Biochemist: The surface this nanobody covers is a largely hydrophobic stretch of strands and adjoining loops on a SPOR domain-containing protein from Stenotrophomonas.

The target reads: MKASTLPVEHSFPTGTHGTTLVLMVCAGWLWAGLYASPYSATPTELSAATGRTATVRGRQLRIGAGHYSLSQKSLQAARRWLDRQGVTVRDQTLKETA

The starting binder reads: QLQLQESGPGLVKPSETLSLTCTVSGGSVTARGNFWGWIRQPPGKGLEWIGHIYDGRSTNYNPSLENRVTISVDTSKNQFSLKLSSVTAADTAVYYCARLRFGRRSEFHRGQGTLVTVSS

Structure prediction before any mutation:
Amino acid sequence: MKASTLPVEHSFPTGTHGTTLVLMVCAGWLWAGLYASPYSATPTELSAATGRTATVRGRQLRIGAGHYSLSQKSLQAARRWLDRQGVTVRDQTLKETA
Amino acid sequence: QLQLQESGPGLVKPSETLSLTCTVSGGSVTARGNFWGWIRQPPGKGLEWIGHIYDGRSTNYNPSLENRVTISVDTSKNQFSLKLSSVTAADTAVYYCARLRFGRRSEFHRGQGTLVTVSS
């Protein structure tokens, strides 16, 4: 398998009017950017995670230092997309105490 | 048209510091919204993102390397650089500098690459 040098990205509506989360994988890293409207040229929040790892707690997707609230529908779509990219998704939603 | 060019020694001795510079043309290293970073590809292996600096201030390094990596910007020369300390043979790779502009359609540019060999 040749190494992927091209970014692979996908957009997910967050469930808040106009707000969109873009996820991107490139060269073993995962980036996330939150856009306030469909017409914004720059994200209002950015984060990156190494090791192709993301965390889910409730409806919040965590990528690096970034925390992103998504509708249940968009969260499930994002989880499916991340699985296809080989990203490890740790689900901490229902973790019990010790 | 944005272009990135790596420069630096192609041979580094074990335990020494690998030092590379990326010269940016057709754009400014201070332009907002850019991740300026370094990627490497060891022989026979996939690409590995070493780290980046965002907006000239925020650094983020691959945890496997983070205690040995420094990425910095020289705005007067429109350059950014990599220092990787305490190198071993495992650090032999083709090194690329890269620009990632995150957006609705992300832009990714990288240089042609420079081979750095760690050898006695």

Structural biologist: Numbering runs sequentially along each chain, with no antibody scheme. All structures and effects here come from comparing computed predictions, not from measurement.

Biochemist: What is Gly33 to Phe, in the binder's CDR1, likely to do to binding?

Structural biologist: Likely enhance it, so it becomes the running best. Glycine makes no steady contact, whereas the ring lies against target Thr42, Pro43 and Leu46, probably burying more nonpolar surface.

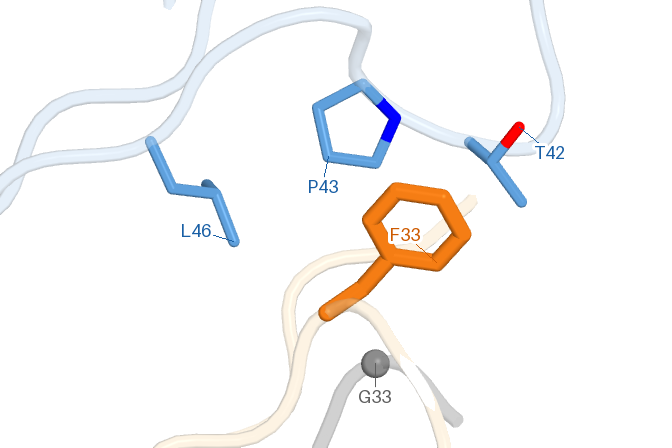
Gly33 to Phe, old in gray and new in orange, with target Thr42, Pro43 and Leu46 in blue. Each close-up shows one of several predicted models, with close polar atoms joined by dashes; the text counts only contacts that most of the models share.

Biochemist: Does Ser106 to Val, in CDR3, enhance binding?

Structural biologist: Yes, predicted binding improves, and the edit is kept. Serine hydrogen-bonds to target Glu9, while valine simply rests against it. Nonpolar packing seems worth more here than that bond.

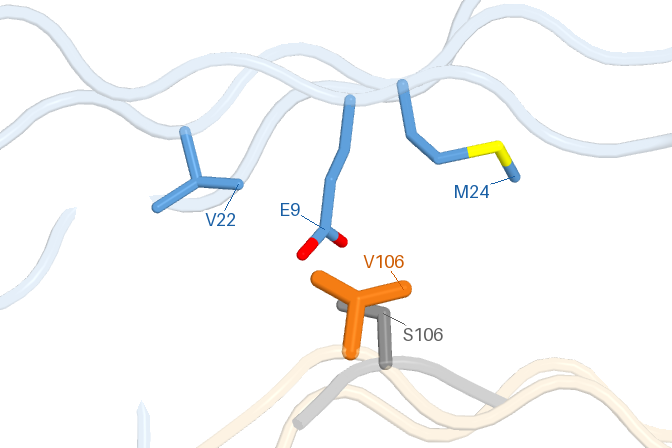
Ser106 to Val, with target Glu9, Val22 and Met24.

Biochemist: How does binding shift, if at all, with Asn60 to Leu in CDR2 plus Phe102 to Leu in CDR3?

Structural biologist: It is predicted to shift sharply downward. Leu60 keeps target Trp29 and adds Ala48 and Thr50, but Leu102 loses the ring's contacts with target Trp31, Ala32, Gly33, Tyr35 and Pro43. I suspect that loss, though the edits aren't separated.

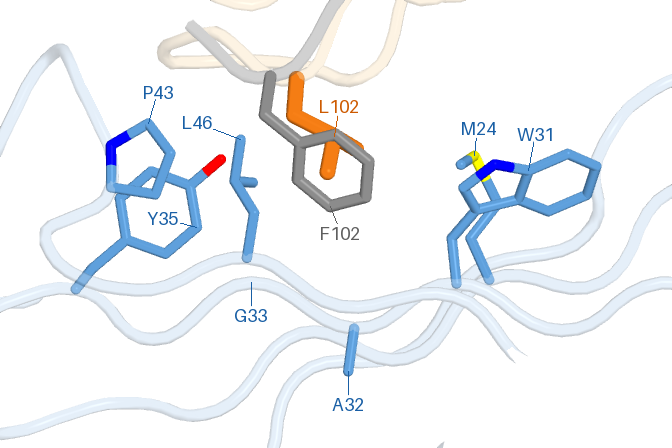
Phe102 to Leu, with target Met24, Trp31, Pro43 and Leu46.

Biochemist: What would you anticipate from Gly103 to Ala in CDR3?

Structural biologist: A decline in predicted binding. The backbone hydrogen bond to target Tyr35 survives, so the local contacts don't explain it. Perhaps the loop needs glycine's flexibility.

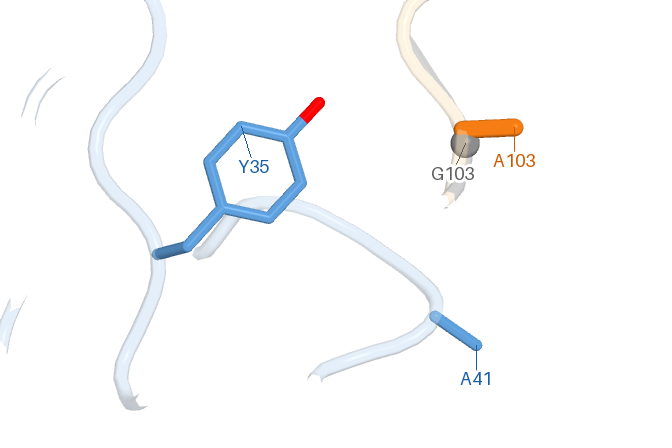
Gly103 to Ala, with target Tyr35 and Ala41.

Biochemist: Is the variant with Phe33 to Leu and, in CDR3, Leu100 to His stronger than the running best?

Structural biologist: No, it is predicted to be far weaker, with no reliable bound arrangement. Leu100 normally sits against target Met24 and Trp31, a greasy spot that may suit polar histidine poorly.

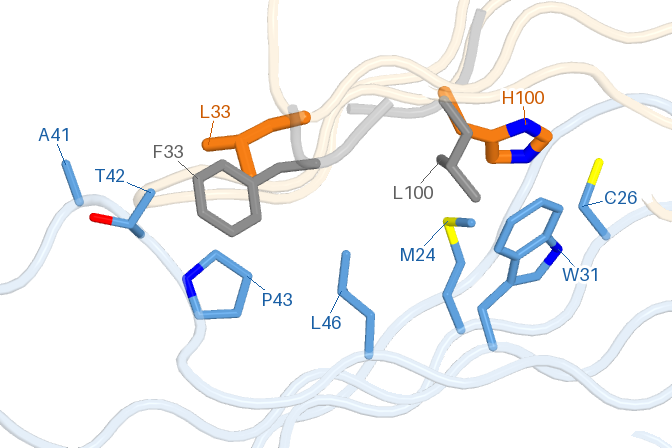
Phe33 to Leu and Leu100 to His, with target Met24, Trp31, Pro43 and Leu46.

Biochemist: What is Phe33 to Leu likely to do alone?

Structural biologist: Likely diminish binding. Leucine still reaches target Thr42 and Pro43 but misses Leu46. The drop is smaller than the pair's, suggesting that His100 does additional harm.

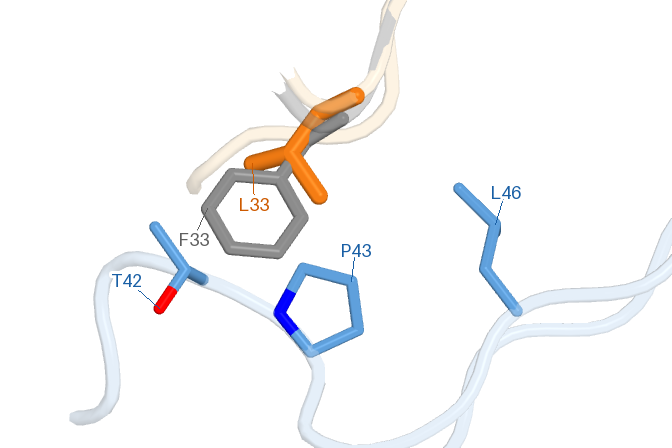
Phe33 to Leu, with target Thr42, Pro43 and Leu46.

Biochemist: Does Phe102 to Val enhance binding?

Structural biologist: No, it reduces predicted binding. Valine retains target Pro43 and Leu46 and picks up Met24, but gives up Trp31, Ala32, Gly33 and Tyr35. It appears too short to cover that strand.

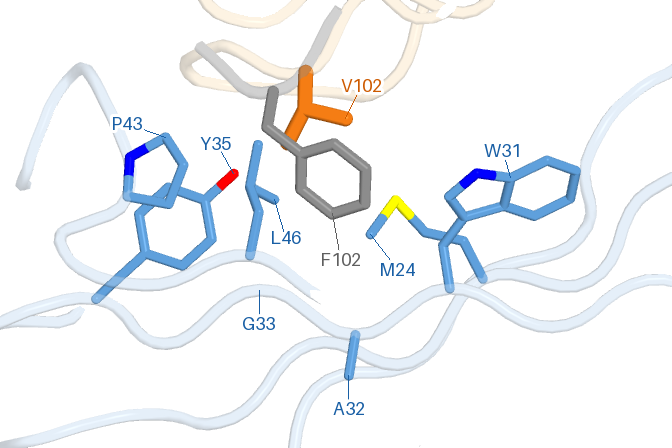
Phe102 to Val, with target Met24, Trp31, Gly33 and Leu46.

Biochemist: How does binding shift with His52 to Met, in CDR2, alongside Phe102 to Val?

Structural biologist: Steeply downward in the prediction, which cannot place the binder with confidence. That is worse than Val102 alone, so the histidine ring's fit against target Trp29 and Trp31 probably matters.

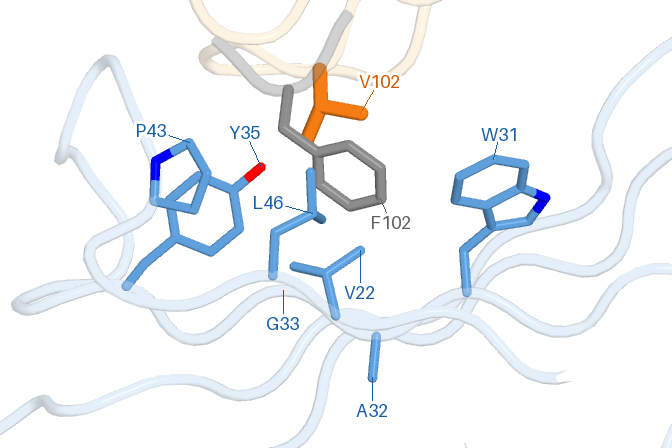
Phe102 to Val, with target Val22, Trp31, Tyr35 and Leu46.

Biochemist: What would you expect from the binder's Phe35 to Tyr in CDR1 with Tyr54 to Phe in CDR2?

Structural biologist: A predicted decline. Binder residue 35 stays on target Trp31 but trades Leu46 for Ala48, while either ring at 54 touches target Leu46. Binder Phe102 also loses target Tyr35. Neither edit can be blamed alone.

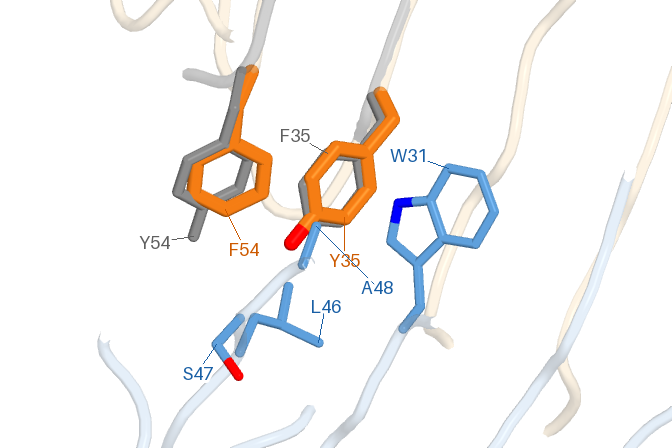
Phe35 to Tyr and Tyr54 to Phe, with target Trp31, Leu46 and Ala48.

Biochemist: Is the Phe35 to His variant stronger than the running best?

Structural biologist: No, weaker as modelled. Phenylalanine spans target Trp31 and Leu46, whereas the smaller, more polar histidine only grazes Trp31, presumably leaving that patch poorly covered.

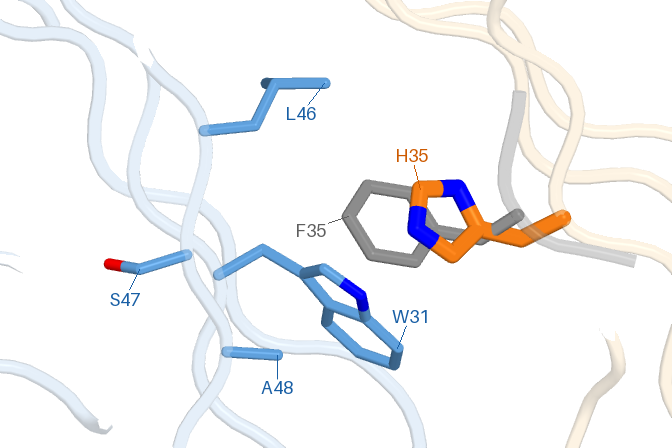
Phe35 to His, with target Trp31 and Leu46.

Biochemist: What is His52 to Tyr likely to do?

Structural biologist: Likely diminish binding greatly. Tyrosine keeps target Trp29 but leaves Trp31 for Ala48. The space beside the two tryptophans may not accommodate a longer aromatic side chain.

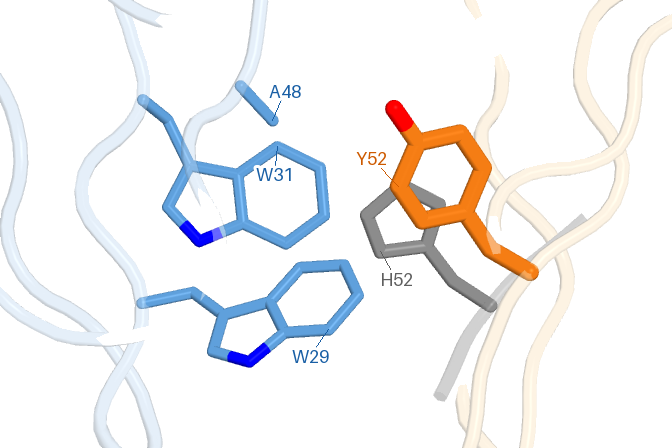
His52 to Tyr, with target Trp29, Trp31 and Ala48.

Biochemist: Does Asn60 to Asp enhance binding?

Structural biologist: No, predicted binding is about the same, so asparagine stays. These similarly shaped side chains both lean on target Trp29, and the charge seems tolerated.

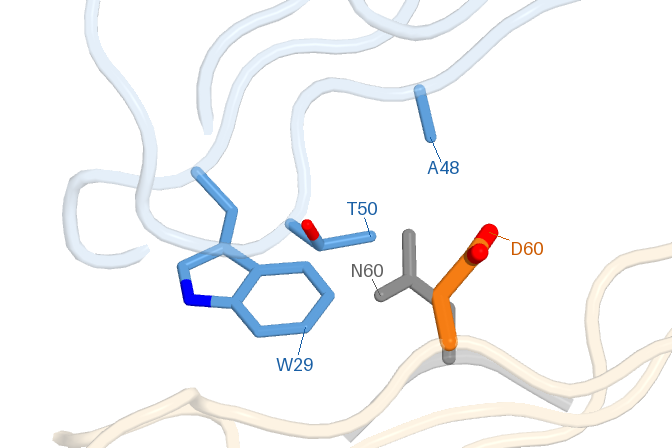
Asn60 to Asp, with target Trp29, Ala48 and Thr50.

Biochemist: Does binding shift with Phe35 to Val?

Structural biologist: The computed shift is downward. Valine touches target Trp31 but not Leu46, and the binder's framework Trp49 loses target Trp31. Being hydrophobic is apparently insufficient without a ring's reach.

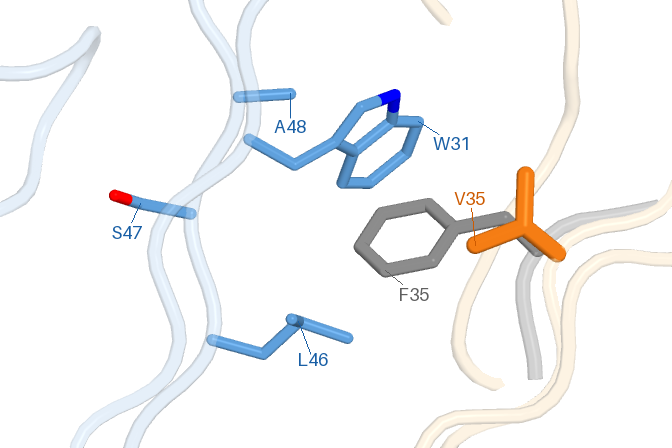
Phe35 to Val, with target Trp31 and Leu46.

Biochemist: What would you anticipate from Val106 to Ser with Phe108 to Tyr, both in CDR3?

Structural biologist: A decline in modelled binding. Serine regains its hydrogen bond to target Glu9, and Tyr108 holds target Pro7 and Cys26 but drops Leu6. Undoing the earlier gain from valine could account for it.

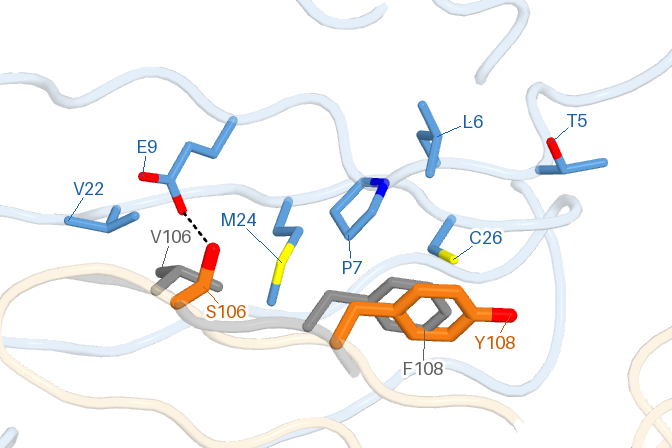
Val106 to Ser and Phe108 to Tyr, with target Leu6, Pro7, Glu9 and Cys26.

Biochemist: Is the variant with Phe35 to Tyr and Tyr54 to Leu stronger than the running best?

Structural biologist: Yes, it is predicted to be stronger, and both edits carry forward. Binder Tyr35 again meets target Trp31 and Ala48, while Leu54 only brushes target Leu46. Hydrogen bonds appear from binder His52 to target Trp31 and from binder Trp49 to the backbone of target Cys26. The earlier Tyr35 variant differs only in having Phe54, so leucine is the better partner, perhaps because it lets its neighbours settle.

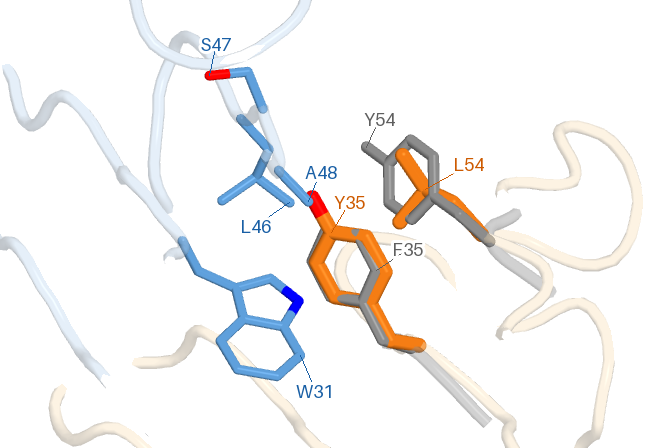
Phe35 to Tyr and Tyr54 to Leu, with target Trp31, Leu46 and Ala48.

Biochemist: What is the binder's Tyr35 to Arg likely to do?

Structural biologist: Likely weaken binding severely, and no trustworthy complex emerges. A flexible, charged chain is presumably a poor substitute for a ring against target Trp31 and Ala48.

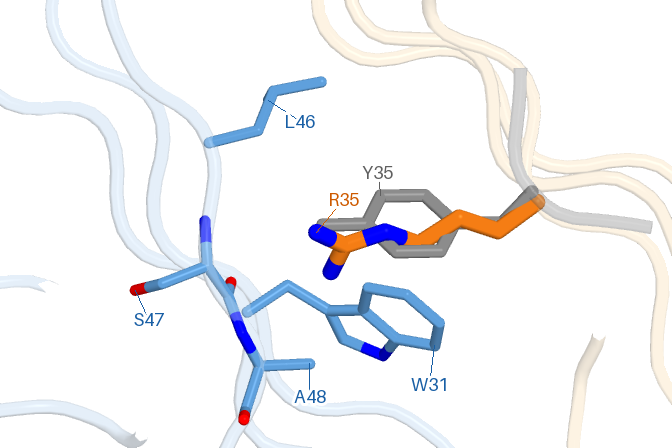
Tyr35 to Arg, with target Trp31 and Ala48.

Biochemist: Does Phe102 to Val with Phe108 to Leu enhance binding?

Structural biologist: No, predicted binding falls a long way, and the binder's position becomes uncertain. One lost ring covers target Trp31, Gly33, Pro43 and Leu46, the other target Pro7 and Cys26. Shrinking both may leave CDR3 unanchored.

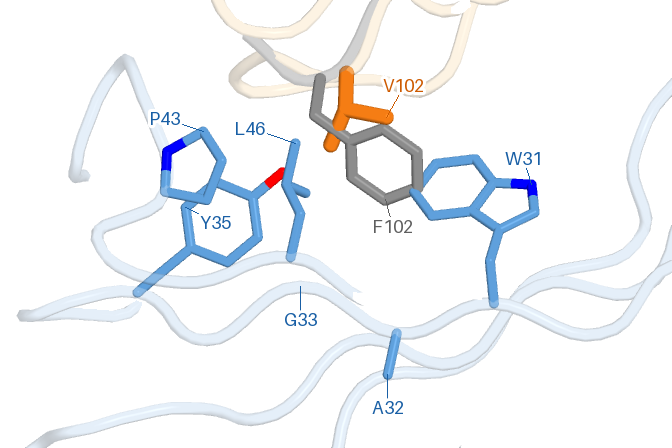
Phe102 to Val, with target Trp31, Gly33, Pro43 and Leu46.

Biochemist: How does binding shift, if at all, with the binder's Tyr35 to Phe and Gly103 to Trp?

Structural biologist: Downward, as computed. Phe35 regains target Leu46 and Trp103 reaches target Ala41 and Thr42, but two hydrogen bonds vanish: the backbone bond from 103 to target Tyr35, and binder His52's to target Trp31. Either edit could be responsible.

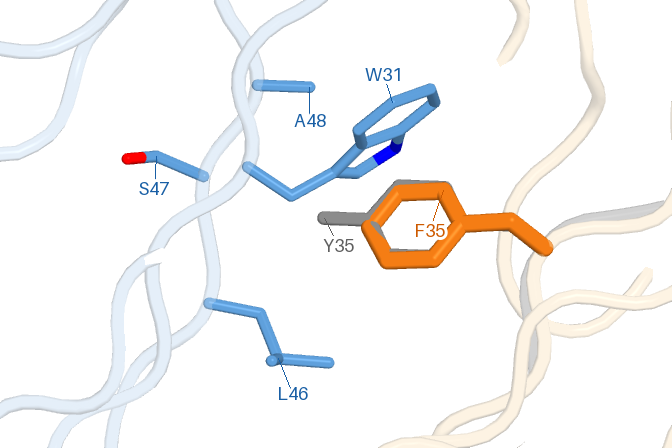
Tyr35 to Phe, with target Trp31, Leu46 and Ala48.

Biochemist: What would you expect from Phe108 to Tyr alone?

Structural biologist: Essentially no predicted change, so phenylalanine stays. Either ring sits on target Pro7 and Cys26, and the hydroxyl brings no evident benefit.

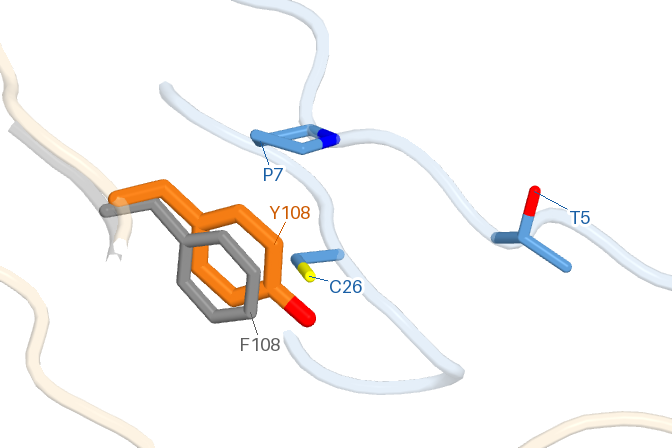
Phe108 to Tyr, with target Thr5, Pro7 and Cys26.

Biochemist: Which design is best overall, and what does this target want?

Structural biologist: The best combines Gly33 to Phe, Phe35 to Tyr, Tyr54 to Leu and Ser106 to Val. It is predicted to bind far better than the start, with moderate confidence in its interface.

Its sequence is: QLQLQESGPGLVKPSETLSLTCTVSGGSVTARFNYWGWIRQPPGKGLEWIGHILDGRSTNYNPSLENRVTISVDTSKNQFSLKLSSVTAADTAVYYCARLRFGRRVEFHRGQGTLVTVSS

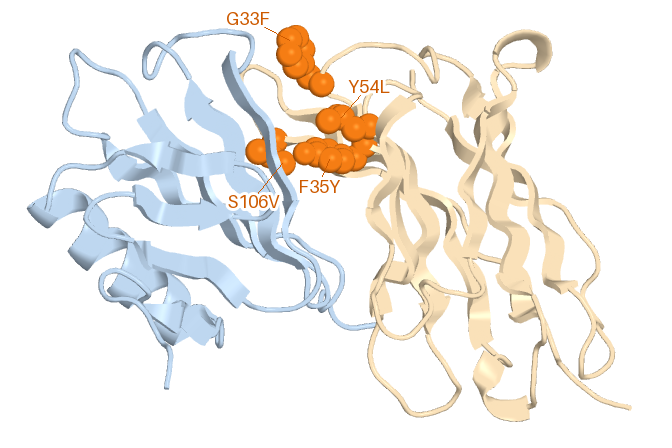
The final complex, target pale blue and binder pale orange, with side chains that differ from the start as orange spheres.

Structural biologist: The predictions favor broad aromatic coverage around target Trp29, Trp31, Pro43 and Leu46. On the binder, that means phenylalanine at 33 and 102, histidine at 52, and tyrosine at 35 paired with leucine at 54, supported by Trp49 and Leu100. They also favor glycine at 103, valine over serine at 106, and either phenylalanine or tyrosine at 108, while 60 accepts asparagine or aspartate. They argue against shrinking the rings at 33, 35 or 102, putting charge at 35, replacing His52 or Gly103, and probably against making 100 polar.